The target is benzylsuccinate synthase activating enzyme, from bacteria; the sequence used may be only one domain of it.

Target sequence: MGKGFNLKISKNRCKGCGLCIEVCPQKTLKLSTMFNESGYHFVEISEDNCKGCKRCTIICPDTAIEIFLEEDVKHVDIKNETSK

Starting binder, a 93-residue minibinder: SIRAHIAAHIRRHVRLLELMESSLDYPAINRLNRANVRALRRVSRRHVRRTGSARSVLRYIRRGLRRARRAGDIDATHGYMRLLHIVRDVAAQ

The two are predicted to dock like this:
Amino acid sequence: MGKGFNLKISKNRCKGCGLCIEVCPQKTLKLSTMFNESGYHFVEISEDNCKGCKRCTIICPDTAIEIFLEEDVKHVDIKNETSK
Amino acid sequence: SIRAHIAAHIRRHVRLLELMESSLDYPAINRLNRANVRALRRVSRRHVRRTGSARSVLRYIRRGLRRARRAGDIDATHGYMRLLHIVRDVAAQ
């Protein structure tokens, strides 16, 4: 498995302002059609193309997005199955 | 003052971007980012309680945003956009 970057999104901290989507040069993120516990459409990962620029982490006014190096979890679970 | 805190927030925002480009200590960077936002929220709440309004602060932030955009300073522009959202959120409470 190659190394990558993992974005941890605290969905219930997100208020759906869209700034992270605007600043991401890779268009990694989108607004979900679902609502979090506070009634906001939260941001989620829509593409597996993050290059680790960290702008989304720092732009978020609610500090809902954190970045770190991806661990080798892909050896354990294959995501081509239907997941919820 | 609230304006001094805003200036400090922008400086820390730019420094955090630089640190993340050169450092893998992501827990420290994430912690510093949370502290920066938390500090601004505290100061903004105090200001609104004392004065009854965020209008002058929002106006100041919007002026800073316009200057940063005209200068083509992407990092400062994003910092001001973030500030605007934080202060608006506090004002809506």

Every structure and every binding outcome described here was computed by a model, and none of it should be taken as a laboratory result.

## Round 1: H85F

The mutation was H85F, on the binder's fourth helix. It made a better predicted binder than the starting design and became the template.

His85 had sat against the target's Cys17, Leu19 and Pro61, and Phe85 touched the same three residues. The likely gain was in the quality of that contact: Phe has a larger, less polar ring than His, which should suit a mostly nonpolar patch. The change had a price elsewhere, as the binder's Arg41 lost its hydrogen bond to the backbone of the target's Pro61 and its salt bridge with the target's Asp62.

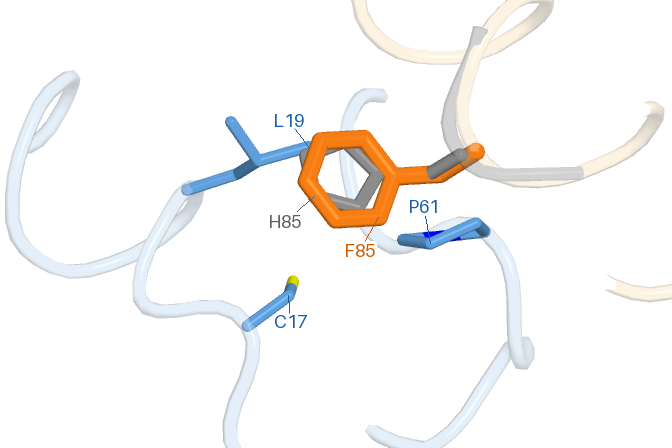
Close-up of H85F, with the old side chain in gray, the new one in orange and the target's Cys17, Leu19 and Pro61 in blue. These views use one predicted model apiece and draw its polar contacts as dashes; the discussion ignores those that don't recur across predictions.

## Round 2: F85L and I86Y

Two neighbors on helix 4 changed together, F85L and I86Y. The pair was a far poorer predicted binder, so the template stayed as it was.

In the template, Phe85 covered the target's Cys17, Leu19 and Pro61, while Ile86 rested on Pro61. With both mutations in place, the model no longer settled on a placement it could trust, so the new contacts can't be read. Losing the aromatic ring at 85 may have hurt, as may the bulky Tyr at 86, but this round can't separate the two.

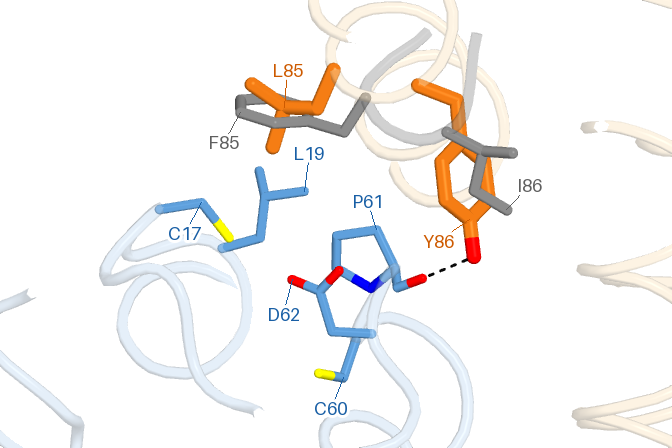
Close-up of F85L and I86Y, with the target's Cys17, Leu19, Cys60, Pro61 and Asp62.

## Round 3: H13L

On helix 1, the mutation was H13L. The result was about as good a predicted binder as the template, which was kept.

His13 touched the target's Ile58, and so did Leu13. Leu is the more nonpolar of the two, yet that brought no clear benefit, perhaps because one contact at this spot counts for little. Other contacts shifted: the binder's Tyr26 gained a hydrogen bond to the backbone of the target's Gly52, and its His78 gained one to the target's Glu22, while Arg82 lost its bond to the backbone of Cys60.

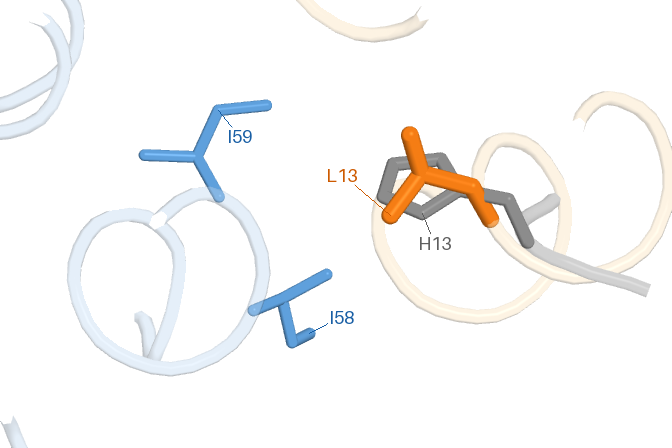
Close-up of H13L, with the target's Ile58 and Ile59.

## Round 4: V37I

V37I added a single carbon to a side chain on helix 2. This small change gave a poorer predicted binder, and the template was not replaced.

Val37 had rested on the target's Thr63. Ile37 reached toward Cys60, Pro61 and Thr63 but made only loose contact with each. The extra bulk probably fitted less well here. The binder's Arg82 also lost its hydrogen bond to the backbone of Cys60, and new contacts from His13 to Ile59 and from Met20 to Thr57 did not make up the difference.

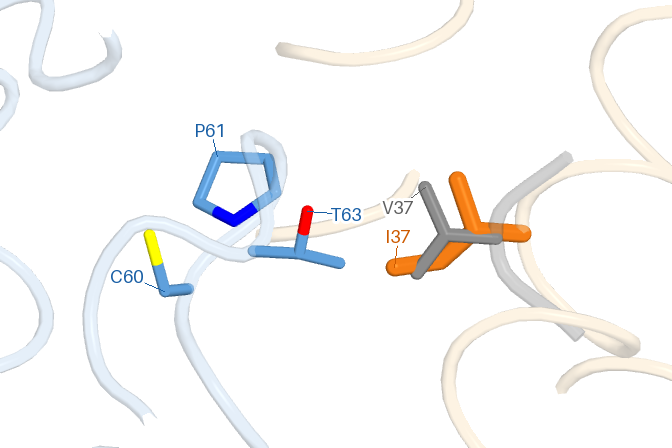
Close-up of V37I, with the target's Cys60, Pro61 and Thr63.

## Round 5: Y26V

Y26V replaced a large aromatic residue on helix 2 with a small one. It was a poorer predicted binder, and the template carried on unchanged.

Tyr26 had spread across five target residues: Phe5, Lys54, Ile67, Phe68 and Leu69. Val26 kept only Ile67 and Phe68. Size is the simplest explanation, since Val is too small to cover the same nonpolar surface.

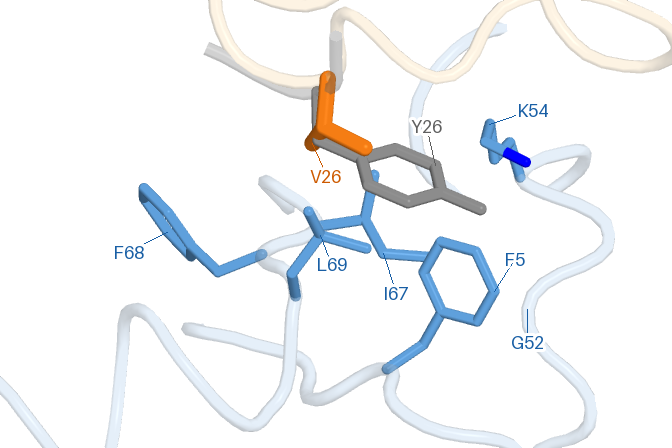
Close-up of Y26V, with the target's Phe5, Gly52, Lys54, Ile67, Phe68 and Leu69.

## Round 6: H78E

At position 78 on helix 4, the mutation was H78E. It produced a better predicted binder, which became the new template.

His78 had touched the target's Val23 and Ile59. Glu78 kept both contacts and added a salt bridge with the target's Arg55. That pairing of opposite charges is the likeliest source of the gain. Arg41 also recovered its hydrogen bond to the backbone of Pro61 and its salt bridge with Asp62, which may have helped.

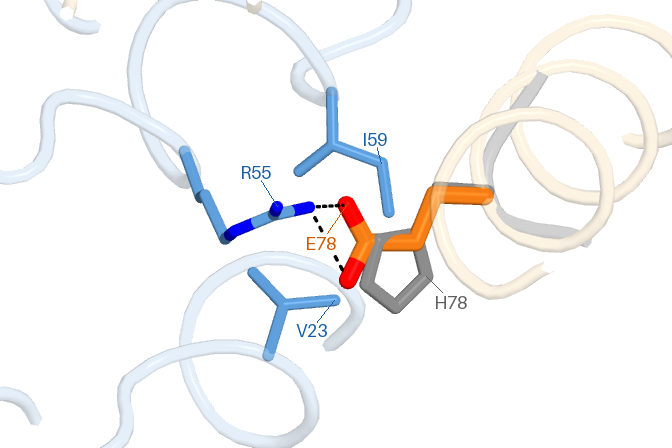
Close-up of H78E, with the target's Val23, Arg55 and Ile59.

## Round 7: L40W and L83A

L40W on helix 2 was combined with L83A on helix 4. Together they gave a better predicted binder, and the template moved on to include both.

Neither position had a lasting contact with the target, before or after. The only change at the interface was in the binder's Arg82, which picked up contact with Ile58 and lost its hydrogen bond to the backbone of Cys60. That doesn't account for the improvement. The swap of a large residue for a small one, and the reverse, may have altered the binder itself, but the contacts can't show it.

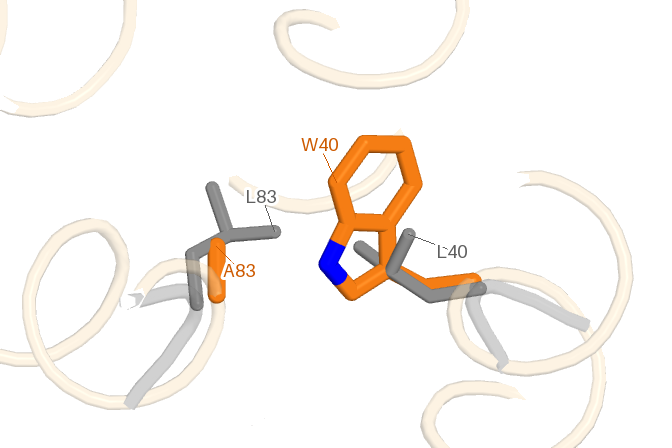
Close-up of L40W and L83A, where no target residue is close enough to be drawn.

## Round 8: R34A, R82Y and F85I

Three mutations came together: R34A on helix 2, with R82Y and F85I on helix 4. The combination was a far poorer predicted binder, and the template held.

Arg34 had formed a salt bridge with the target's Glu66 and rested on Thr63; Ala34 lost the first and nearly all of the second. Arg82 had bonded to the backbone of Ile58 and touched Ile58, Ile59 and Pro61, while Tyr82 touched only Ile59. Ile85 kept Leu19 and Pro61 but lost Cys17. Lost charge pairing and lost contact both plausibly contributed, in shares that can't be told apart.

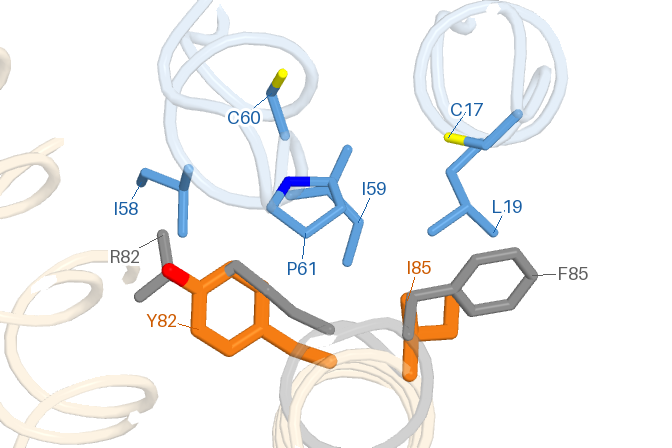
Close-up of R82Y and F85I, with the target's Cys17, Leu19, Ile58, Ile59, Cys60 and Pro61.

## Round 9: F85Y

F85Y kept the aromatic ring and added a hydroxyl group. The outcome was roughly level with the template as a predicted binder, so the template was kept.

Tyr85 touched the same target residues as Phe85: Cys17, Leu19 and Pro61. The similar ring probably explains the similar result. Around it, the binder's Met81 lost contact with Leu19 and Arg82 lost contact with Ile58, while His13 gained contact with Ile59.

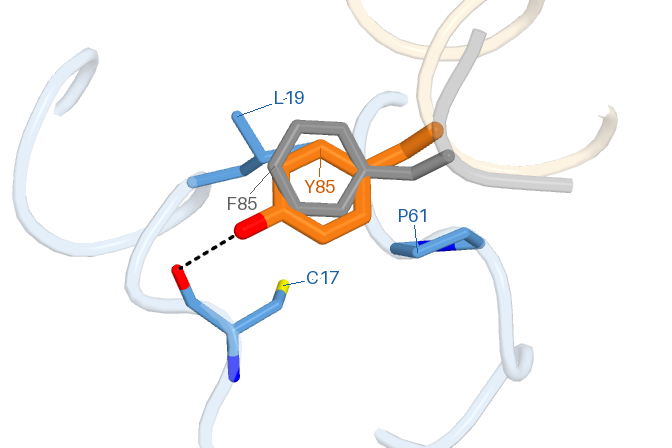
Close-up of F85Y, with the target's Cys17, Leu19 and Pro61.

## Round 10: L24Y

L24Y fell in a loop of the binder. It was neither a clearly better nor a clearly poorer predicted binder, and the template remained.

Leu24 had only grazed the target's Leu69, and Tyr24 did no more. A side chain at the margin of the interface probably has little influence, whatever its size. The binder's Leu17 did lose its contact with Arg55, without a visible effect on the outcome.

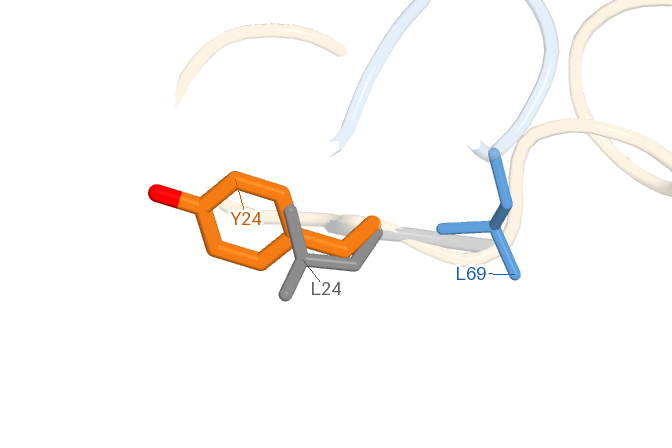
Close-up of L24Y, with the target's Leu69.

## Round 11: N33H

N33H exchanged one polar residue for a bulkier one on helix 2. This single mutation made a far poorer predicted binder, and the template stayed in place.

Asn33 had made a hydrogen bond to the backbone of the target's Thr57 and touched Ile58. On paper His33 did more, with hydrogen bonds to the backbones of Thr57, Ile58 and Cys60 and contacts with Thr57, Ile58 and Thr63. The contacts therefore don't explain the drop. One possibility is that the larger ring was harder to accommodate, at a cost that a list of contacts would not reveal.

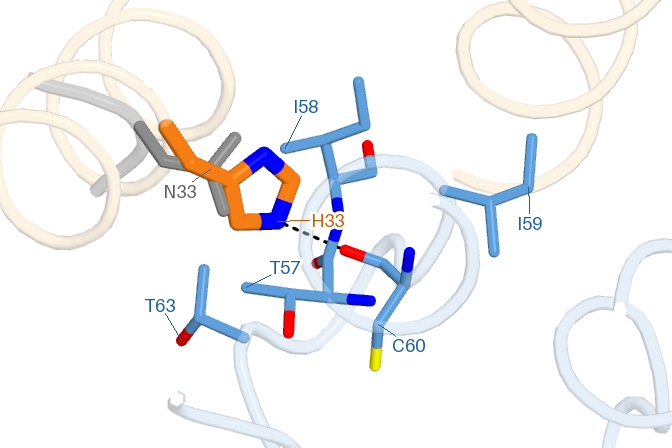
Close-up of N33H, with the target's Thr57, Ile58, Ile59, Cys60 and Thr63.

## Round 12: P27A, R82N and I86V

This round joined P27A on helix 2 to R82N and I86V on helix 4. The trio was a better predicted binder and became the template.

Position 27 had no steady contact with the target either way. Arg82 had bonded to the backbone of Ile58 and lain against Ile58, Ile59 and Pro61. Asn82 gave up those broad contacts for hydrogen bonds to the backbones of Ile58, Ile59 and Cys60. Val86 stayed on Pro61, as Ile86 had. The short, polar Asn may have suited the exposed backbone, but no single mutation can be credited.

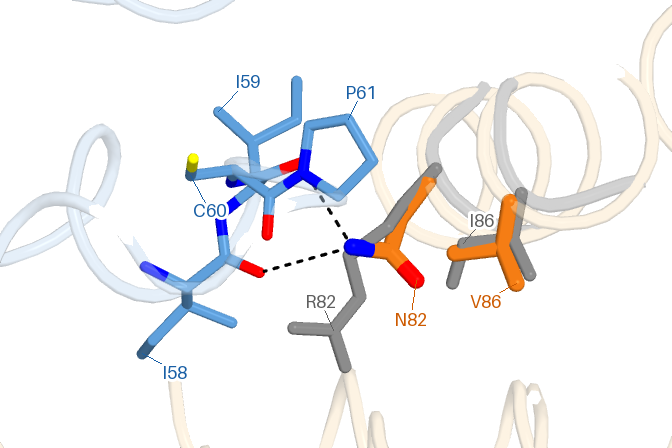
Close-up of R82N and I86V, with the target's Ile58, Ile59, Cys60 and Pro61.

## Round 13: H13V and M20E

Two helix 1 positions changed, H13V and M20E. As a predicted binder the result was on a par with the template, which was retained.

Val13 touched the target's Ile58, just as His13 had. Position 20 had no steady contact in the template and gained none as Glu. With so little altered at the interface, a flat result is unsurprising.

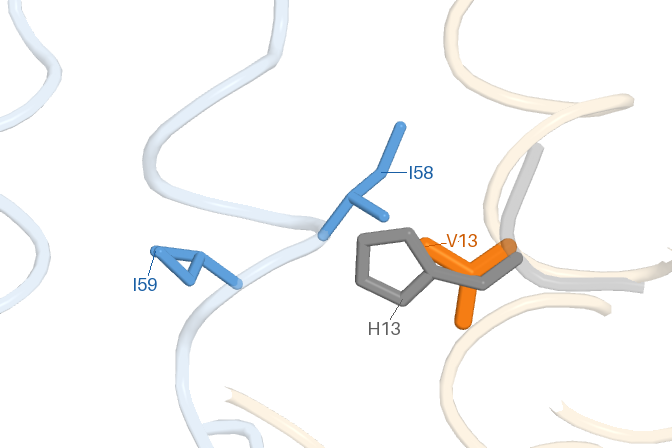
Close-up of H13V, with the target's Ile58 and Ile59.

## Round 14: L17S, E21Y and V86Y

L17S and E21Y on helix 1 were paired with V86Y on helix 4. The set was a poorer predicted binder, and the template did not change.

Leu17 had touched the target's Arg55 and Ile58, and its backbone had bonded to Lys54; Ser17 only brushed Ile58. Glu21 had held a salt bridge with Lys54, which the uncharged Tyr21 could not make. Tyr86 kept only a faint contact with Pro61. The binder's Asp75 also lost its salt bridge with Arg55. Less nonpolar contact and less charge pairing probably both mattered.

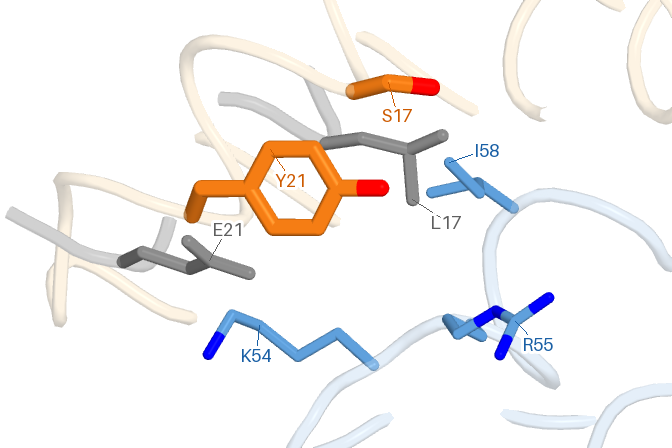
Close-up of L17S and E21Y, with the target's Lys54, Arg55 and Ile58.

## Round 15: L17W, N33L and V86L

The mutations were L17W on helix 1, N33L on helix 2 and V86L on helix 4. Combined, they made a far poorer predicted binder, leaving the template in force.

Trp17 touched the target's Lys54, Arg55 and Ile58, but the backbone bond to Lys54 was gone. Leu33 touched Thr57, Ile58 and Thr63, yet its nonpolar side chain could not replace Asn33's hydrogen bond to the backbone of Thr57. Leu86 still rested on Pro61. The lost hydrogen bonds are a plausible cause, though the three mutations can't be separated.

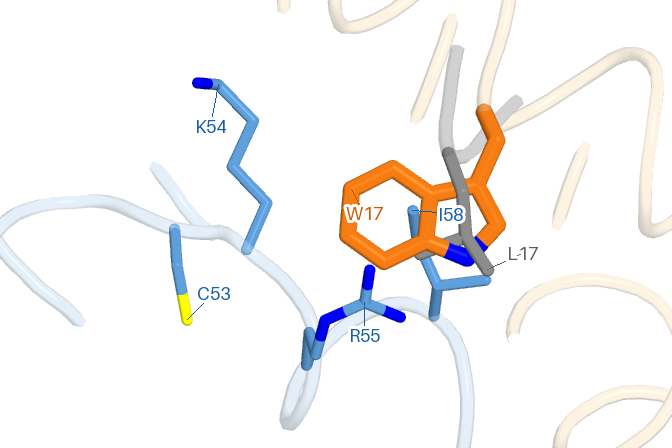
Close-up of L17W, with the target's Cys53, Lys54, Arg55 and Ile58.

## Round 16: L16P, L17F and E21D

All three mutations, L16P, L17F and E21D, lay on helix 1. They gave a poorer predicted binder, and the template was left alone.

Leu16 had touched the target's Ile58, but Pro16 had no steady contact. Phe17 lost everything Leu17 had made, and Asp21, one carbon shorter than Glu21, barely reached Lys54. Pro tends to disrupt helices, so L16P may have disturbed this whole stretch, though the round doesn't isolate it.

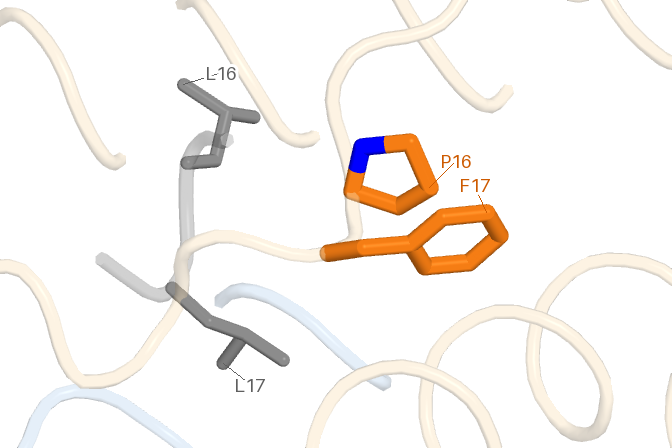
Close-up of L17F and L16P, with the old binder laid onto the new pose and no target residue close enough to be drawn.

## The final design

The best design was the one from round 12, a far better predicted binder than the start. It carried H85F, H78E, L40W, L83A, P27A, R82N and I86V.

Final binder: SIRAHIAAHIRRHVRLLELMESSLDYAAINRLNRANVRAWRRVSRRHVRRTGSARSVLRYIRRGLRRARRAGDIDATEGYMNALFVVRDVAAQ

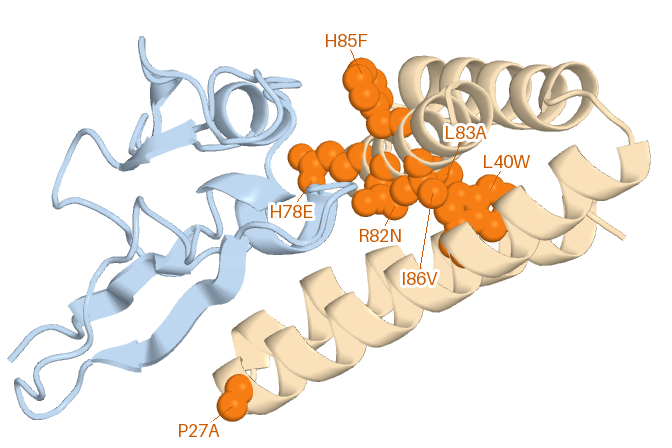
The whole final complex, with the target in pale blue, the binder in pale orange and the side chains that differ from the start as orange spheres.

## What this target wants from a binder

The predictions favored an aromatic side chain at position 85, against the target's Cys17, Leu19 and Pro61. Phe beat His, and Tyr matched Phe; Leu and Ile appeared only in combinations that did far worse. Position 26 also wanted a large aromatic, since Tyr covered the target's Phe5, Ile67 and Leu69 and Val fell short.

Charge was best placed opposite its partner. Glu78 facing the target's Arg55 was the clearest case. Glu21 with Lys54 and Arg34 with Glu66 looked worth keeping, although both were tested only alongside other changes.

Near the target's exposed backbone at residues 57 to 60, Asn was favored at position 33: His was far worse alone, and Leu far worse in company. Asn at 82 came with a gain, but a shared one.

Fit mattered too. Val was preferred to Ile at 37, and Leu17 looked better than Ser, Trp or Phe, each tried only in combination. Tyr at 86 and Pro at 16 appeared only in losing sets and are best avoided. Positions 13 and 24 tolerated change. Above all, more contacts did not guarantee a better prediction, as N33H showed.